# Reading an antibody interface with C2CD3

The target is human C2 domain-containing protein 3 (C2CD3).

Target sequence: SSGLLDVGLRYRRSPRTAEGVLAARTVSISVQIIRACGLQAAAKALAEREPALQFSATVGVNASVTTHLSFLPQGEQRRTHPVACSFCPEFSHHVEFTCNLVTQHCSGEACFLAELLEFAEVIFAVYHENTKSASDIISIESCKEYLLGVVKVPTKELLIKRSGITGWY

Starting antibody Fv: VH: QVQLVQPGAEVKKPGTSVKLSCKASGYTFTDYYMHWVRQAPGQGLEWIGQILPSGGYTKYNQKFQGRATLTVDKSTSTAYMELSSLRSEDTAVYYCARVPYTFRLQGAFDIWGQGTLLTVSS VL: DIVMTQSPDSLAMSLGERVTLNCKASQSVSSYVSWYQQKPGQSPKLLIYGASIRATGVPDRFSGSGSATDFTLTISSVQAEDVADYHCQQFNNWPYTFGQGTKLEIK

Predicted complex (target, then binder):
């Protein structure tokens, strides 16, 4: 794969409410999806794989990104808006996942969180959204988006890097 | 050709353990979740848990927490499920099934093994 | 745990008839429901995901609909090869849960 995705990850504990409502013991995982680049090869592969789409790999893709945390149910995914006609889309997108901690011992939440983050991953799926086939309404609803690539970012570095993880993947 | 290959049958006595295998081929093993699901004779499907082969993350149905252990061997593209303290109620067909990371297929078991029949009897 | 309740438990249909199988969730699961076909002695096969999207290779006569708590699988014109158990499954909440199944037979 020749494409790259620029992302940031960090975590923090959710603050308690000011109105005195019992705060849930939760952790927030913040995910930034900044931009992608190098999508030319993925676009070419898509054009070859889906010739009926009549997609031109020379003009760019209508990229969007979904985000899933491996320790959450897969229905808890999030999605950016699409960025049209680019091989280097700028998303500038931020998502936040709230995770309820489960205490199984007398020890604090940090022990459970460490176990969770040590083996978990954030999974990003990059899609081309085919908005130009709107005239074929029925097929659009069933085959609207096409996978360009998948990026997996381990969360274990969050146990060490308090300011979070950022970079190209 | 994408396949998940499981042994056909295992027979065990109550109180013992079993380690069931699932050999994956035809795809990149570390790019898909592996799940385990069982089906008792004449009954429905019951989710046991999942493992993410790349990082080793596991999530279990609470019913099996403490008894089931999911592992992988990335070098052989093989997933394993160990179930301890076996009882007659554990008699079932045990399936491995993969789930794509892709958004549209998340939570959908797109390829299943043929299942291993585990019989637990004295 | 979210309980997925399927109805009917079983039914027998004539070839070419329209079949509607129901699946009700005990709480909202948005559109995060999949349907599987399981022929006798075989492992399940994915038919529908995301409540309404046909998996690759699934005939057009199969369709899914619904959201929140009420979901349906429709077979527009039943064929002999459709004899199977049909299972719905939610992936909105841990643990993932399946309905008890609906058995479809041909008269």
């Amino acid at each position: 794969s020749s494409g790259l995705l620029d992302v940031g990850l960090r975590y923090r504990r959710s603050p308690r409410t000011a109105e005195g409502v019992l705060a849930a013991r939760t952790v927030s995982i913040s995910v930034q999806i900044i931009r992608a680049c190098g999508l030319q090869a993925a676009a070419k592969a898509l054009a070859e794989r889906e010739p009926a789409l009549q997609f031109s790999a020379t003009v760019g893709v209508n990229a969007s990104v979904t985000t899933h945390l491996s320790f959450l149910p897969q229905g808890e995914q999030r999605r950016t808006h699409p960025v049209a006609c680019s091989f280097c889309p700028e998303f500038s997108h931020h998502v936040e996942f709230t995770c309820n901690l489960v205490t199984q011992h007398c020890s604090g939440e940090a022990c459970f969180l460490a176990e969770l983050l040590e083996f978990a991953e954030v999974i990003f799926a990059v899609y081309h959204e085919n908005t130009k086939s709107a005239s074929d309404i029925i097929s659009i609803e069933s085959c609207k988006e096409y996978l360009l690539g998948v990026v997996k970012v381990p969360t274990k570095e969050l146990l060490i890097k308090r300011s979070g993880i950022t970079g190209w993947y | 050709q994408v396949q998940l290959v499981q042994p056909g049958a295992e027979v065990k006595k109550p109180g013992t353990s079993v380690k069931l295998s699932c050999k994956a081929s035809g795809y990149t093993f570390t790019d898909y979740y592996m799940h385990w699901v069982r089906q008792a004779p004449g009954q429905g499907l019951e989710w046991i848990g999942q493992i993410l082969p790349s990082g080793g993350y596991t999530k279990y149905n609470q019913k099996f927490q403490g008894r089931a252990t999911l592992t992988v061997d990335k070098s052989t593209s093989t997933a394993y499920m160990e179930l301890s303290s076996l009882r007659s109620e554990d008699t079932a067909v045990y399936y491995c099934a993969r789930v794509p990371y892709t958004f549209r297929l998340q939570g959908a078991f797109d390829i299943w093994g043929q299942g291993t029949l585990l019989t637990v009897s004295s | 745990d979210i309980v997925m309740t399927q109805s009917p438990d079983s039914l027998a249909m004539s070839l070419g008839e329209r079949v509607t199988l129901n699946c009700k969730a005990s709480q909202s699961v948005s559109s995060y429901v999949s349907w599987y076909q399981q022929k006798p002695g075989q492992s399940p096969k994915l038919l529908i995901y995301g409540a309404s999207i046909r998996a690759t290779g699934v005939p057009d006569r199969f369709s899914g609909s619904g959201s929140a708590t009420d979901f349906t699988l429709t077979i527009s014109s039943v064929q002999a090869e459709d004899v199977a158990d049909y299972h719905c499954q939610q992936f909105n909440n841990w643990p993932y849960t399946f309905g008890q199944g609906t058995k479809l037979e041909i008269k």

Every structure and effect described here comes from comparing computed models of the complex, and none has been measured.

## The CDR-H3 and CDR-L3 loops

What happens when H:F103W/L:Y96S enlarges a ring in CDR-H3 and removes one from CDR-L3? Predicted affinity decreases. Neither the start nor this variant can be placed reliably on the target, so contacts cannot explain why, and the start remains the running best. (H: and L: mark the heavy and light chains, target residues have no prefix, and each chain is numbered sequentially.)

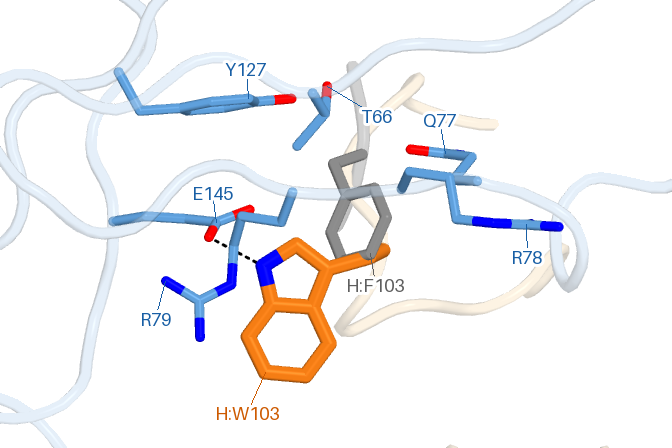
H:F103W near Thr66, Arg79 and Tyr127, with the old side chain gray, the new one orange and target residues blue. Here and below, any dashes link polar atoms that lie close in one sampled model; some don't hold up in repeat predictions, and the text doesn't count them.

How does H:V99Q/H:G107H, with two larger polar side chains in CDR-H3, compare? Predicted affinity is about unchanged. H:Gln99 rests against Gln74 in a target helix, and H:His107 grazes Gln74 and Gly75. These contacts bring no evident advantage, and neither replacement is kept.

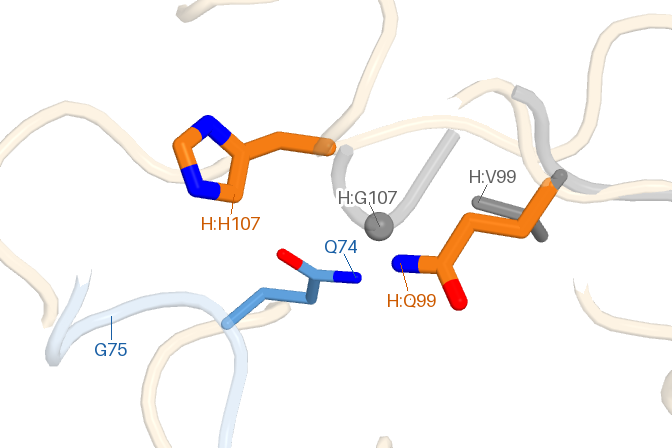
H:V99Q/H:G107H beside Gln74 and Gly75, with the old binder laid onto the new pose.

What does adding a hydroxyl to a ring in each loop do, as in H:F103Y/L:F91Y? The modelled interaction gets much stronger, and this variant becomes the running best. The antibody now takes a defined position. H:Tyr103 lies against Thr66, Gln77, Arg79 and Tyr127 and makes a backbone hydrogen bond to Tyr127, while L:Tyr91 meets Gln74. Tyrosine may suit these largely polar surroundings better than phenylalanine, but the two replacements cannot be credited separately.

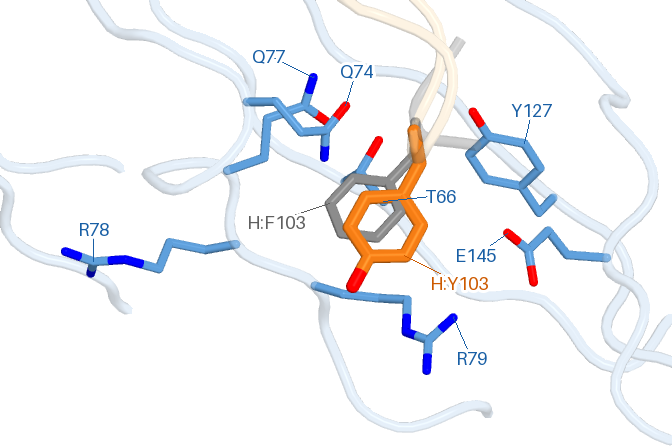
H:F103Y among Thr66, Gln77, Arg79 and Tyr127.

And if H:Y103Q/L:Y91T exchanges both rings for smaller polar groups? This is predicted to weaken binding, so both tyrosines stay. H:Gln103 gives up Thr66, Arg79 and Tyr127, bonding instead to His68 and the backbone of Gln74 and Glu76. L:Thr91 trades contact with Gln74 for a backbone bond to Gly75. The antibody shifts, and the new hydrogen bonds apparently do not repay what is lost.

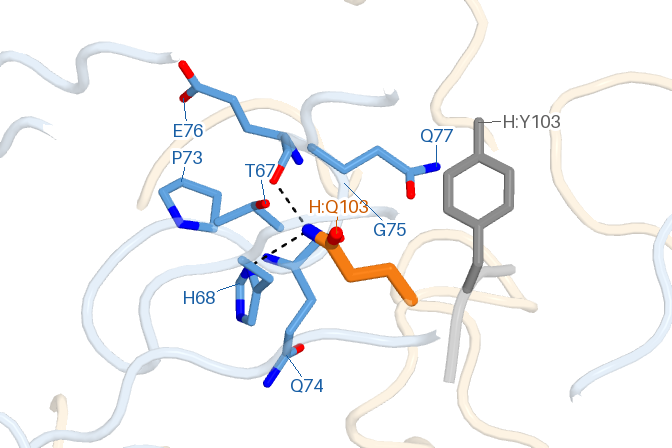
H:Y103Q with His68, Gln74, Glu76 and Gln77.

## The CDR-H1, CDR-H2 and CDR-L2 loops

What follows when H:L52N/L:I53N puts asparagine at hydrophobic positions in CDR-H2 and CDR-L2? Predicted affinity increases, and both replacements join the running best. H:Leu52 only brushes Ser70, Glu121 and Ile123, whereas H:Asn52 hydrogen-bonds to Glu121 on a target strand. An amide can donate a bond to a carboxylate, which leucine cannot. Neither residue at L:53 keeps a lasting target contact, so the heavy-chain replacement is the likelier cause, though it is not tested alone.

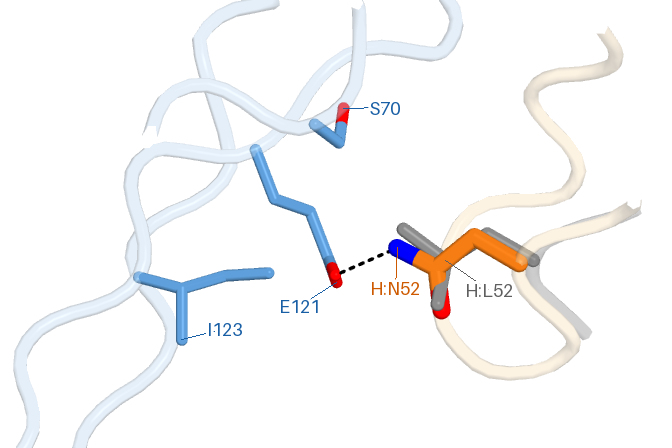
H:L52N beside Ser70, Glu121 and Ile123.

How does H:Y33A/L:N53I fare, trimming a CDR-H1 side chain and restoring the light-chain isoleucine? It is predicted to impair binding severely and is set aside. In the running best, H:Tyr33 hydrogen-bonds to His68 and leans on Ser70. Alanine has neither the reach nor the hydroxyl, and the complex no longer has a dependable arrangement. The reversal at L:53 may also contribute.

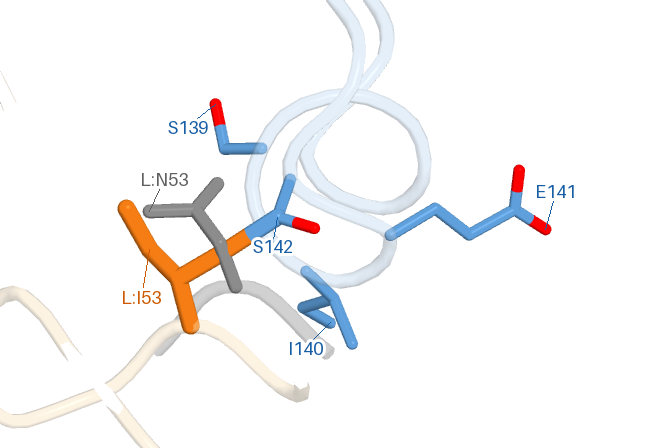
L:N53I with the target stretch from Ser139 to Ser142.

What about histidine at that position, in H:Y33H/L:N53I? Predicted affinity again decreases sharply, leaving the running best unchanged. Histidine is aromatic and can form hydrogen bonds, but it is shorter than tyrosine and may not span the distance to His68. That remains an inference, because the variant's placement is uncertain and L:53 changes too.

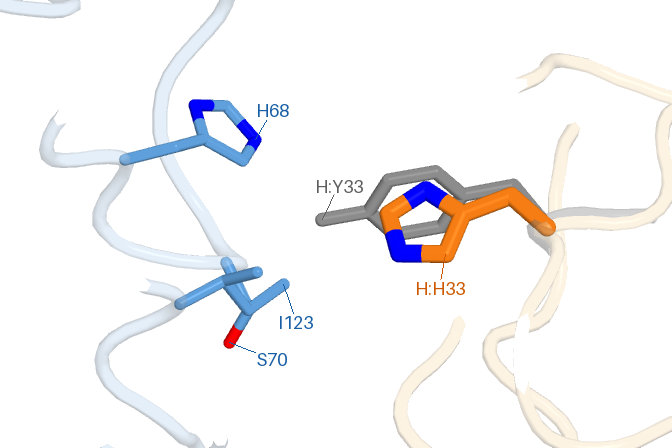
H:Y33H near His68, Ser70 and Ile123.

## CDR-H3 and the neighbouring CDR-H2

What does the single replacement H:T102N do in CDR-H3? The modelled interaction gets weaker, and the variant is dropped. H:Thr102 sits against Tyr127, and asparagine keeps that contact while adding a hydrogen bond. However, the antibody moves: H:Tyr103 loses Thr66 and its backbone bond to Tyr127, and H:Gln106 leaves His68. Accommodating the longer side chain seems to cost its neighbours more than the new bond returns.

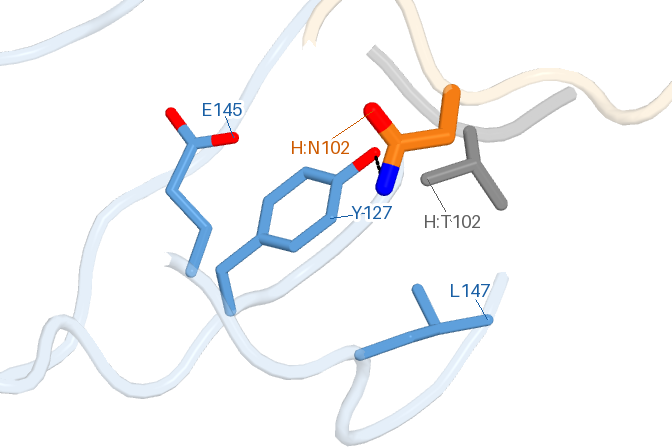
H:T102N with Tyr127, Glu145 and Leu147.

How does a positive charge in CDR-H2 play out in H:S54K/L:N53I? This pair is predicted to weaken binding greatly and is not carried forward. H:Ser54 hydrogen-bonds to Glu121 and touches Lys152, whereas the variant finds no convincing position. A long lysine could crowd this spot and repel Lys152, although its effect cannot be separated from that of L:N53I.

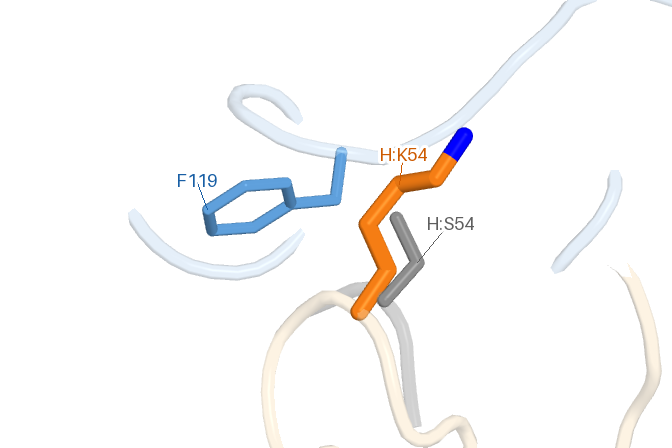
H:S54K near Phe119, with the old binder laid onto the new pose.

What if lysine goes into CDR-H3 instead, through H:Y103K? Predicted affinity holds roughly steady, and the running best keeps its tyrosine. The ring's contacts with Thr66, Gln77 and Arg79 disappear, but the backbone bond to Tyr127 survives. New contacts from H:Val99 and H:Pro100 to Gln74, and from H:Lys59 to target Gln104, may compensate. A ring at H:103 therefore appears dispensable in this setting.

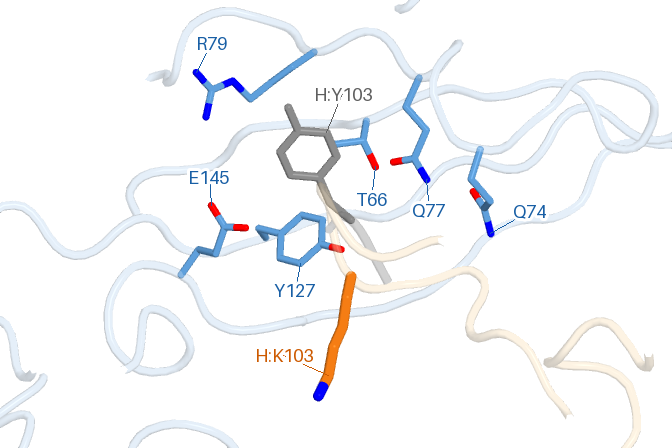
H:Y103K among Thr66, Gln77, Arg79 and Tyr127.

What comes of removing a side chain altogether with H:T102G? The replacement is predicted to improve binding and enters the running best. Threonine's contact with Tyr127 gives way to backbone hydrogen bonds from H:Gly102 to Thr66 and Gln77. The backbones of H:Tyr103 and H:Arg104 also engage Glu145, and H:Ser54 bonds to Lys152, though losses include the salt bridge between H:Asp31 and Lys152. Glycine's small size and flexibility probably let the main chain settle against the target, which would also fit the poorer result with the longer asparagine.

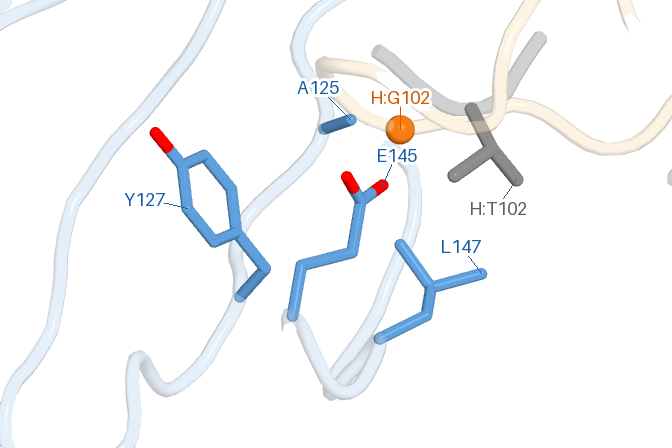
H:T102G beside Ala125, Tyr127, Glu145 and Leu147.

How does the design respond to more aromatic bulk in CDR-H2 and CDR-H3, with H:K59Y/H:Y101W? The modelled interaction gets much weaker, so neither replacement stays. H:Tyr59 presses against Cys106, which lysine only skims. H:Tyr101 lies across Ile123, Val150 and Lys152 on the target's strands, while tryptophan covers Ala125, Leu147 and Val150. The antibody shifts, breaking hydrogen bonds from H:Tyr33 to His68, H:Ser54 to Lys152 and H:Gly102 to Thr66. Extra bulk plausibly displaces these partners, but either replacement could be responsible.

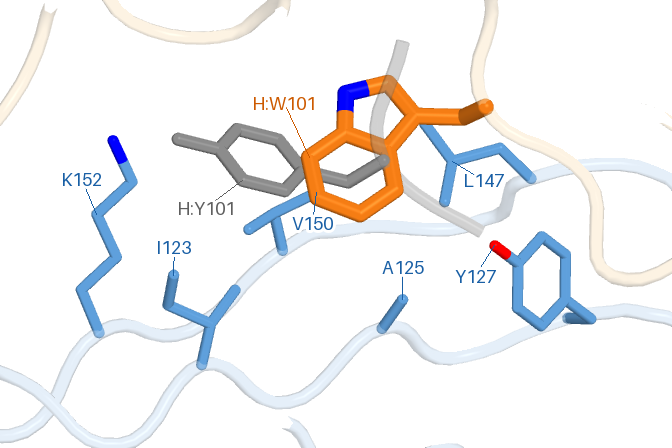
H:Y101W with Ile123, Ala125, Leu147, Val150 and Lys152.

What does another glycine in CDR-H3, H:R104G, bring? Predicted affinity decreases steeply, and the arginine is retained. H:Arg104 forms a salt bridge with Glu141 in a target loop and a backbone bond to Glu145. Glycine makes neither, bonding to Gln74 as the antibody repositions and H:Tyr101 loses Val150. Unlike the threonine at H:102, this side chain supplies a charge that likely holds the loop against an acidic patch.

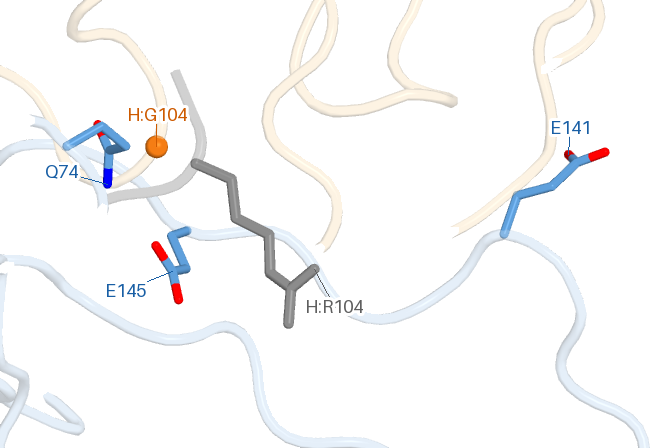
H:R104G with Gln74, Glu141 and Glu145.

Where does H:S54E/H:Q106V lead, with an acid in CDR-H2 and a branched hydrophobic residue in CDR-H3? It is predicted to impair binding heavily, and the running best stands. H:Ser54 hydrogen-bonds to Lys152 and H:Gln106 to Gln74, but the variant has no well-defined placement. Glutamate might seem a natural partner for Lys152, yet Glu121 is also nearby. Both long, charged residues tried at H:54 may simply fit poorly, and valine cannot reproduce glutamine's side-chain bond. The two effects are not separated.

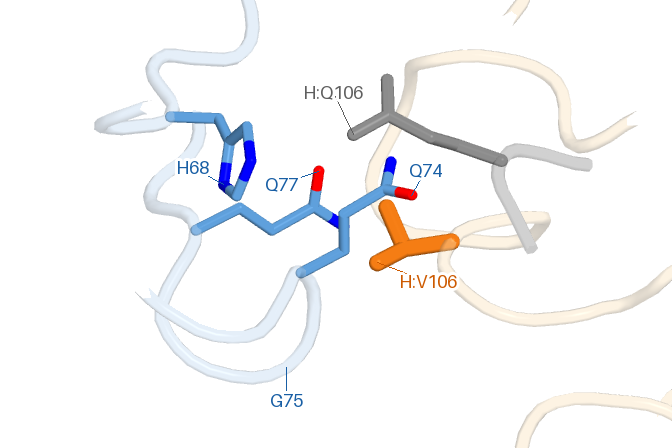
H:Q106V near His68, Gln74, Gly75 and Gln77.

## The interface as a whole

The highest-ranked variant carries H:L52N/H:T102G/H:F103Y/L:I53N/L:F91Y, and its modelled interaction is much stronger than that of the start.

Its sequence: VH: QVQLVQPGAEVKKPGTSVKLSCKASGYTFTDYYMHWVRQAPGQGLEWIGQINPSGGYTKYNQKFQGRATLTVDKSTSTAYMELSSLRSEDTAVYYCARVPYGYRLQGAFDIWGQGTLLTVSS VL: DIVMTQSPDSLAMSLGERVTLNCKASQSVSSYVSWYQQKPGQSPKLLIYGASNRATGVPDRFSGSGSATDFTLTISSVQAEDVADYHCQQYNNWPYTFGQGTKLEIK

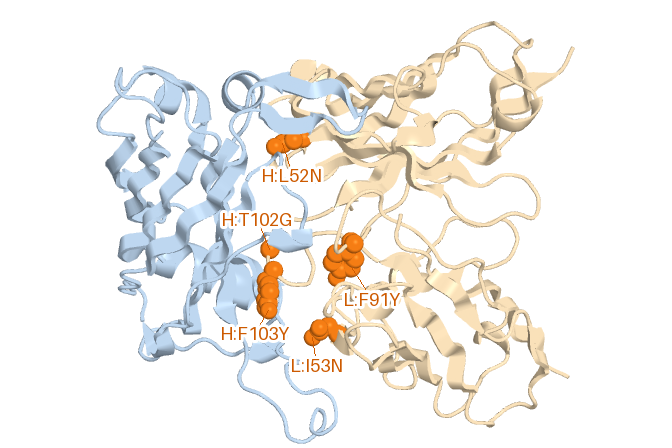
The whole final complex, with the target pale blue, the binder pale orange and side chains that differ from the start as orange spheres.

The predictions favor a CDR-H3 that brings its backbone close to Thr66, Gln77 and Glu145. Single replacements give the clearest guidance: glycine at H:102, and arginine at H:104 facing Glu141. Tyrosine at H:103 covers Thr66, Arg79 and Tyr127, although lysine does about as well when H:102 is threonine. On either side, H:Tyr101 lies on Ile123, Val150 and Lys152, and H:Gln106 bonds to Gln74.

With less certainty, since the evidence comes from paired replacements, they favor neutral hydrogen-bonding groups in the other heavy-chain loops: tyrosine at H:33 for His68, asparagine at H:52 for Glu121 and a small serine at H:54 for Lys152. The rings of H:Tyr57, L:Tyr32 and L:Trp94, never varied here, line the stretch from Ser70 to Gln74. L:Asn53 and L:Tyr91 are retained without a demonstrated role of their own.

The predictions argue against shortening H:33, placing long charged side chains at H:54, lengthening H:102, stripping the side chain from H:104, or adding bulk at H:59 and H:101 together. They favor a new contact only when the surrounding loops still fit the target well.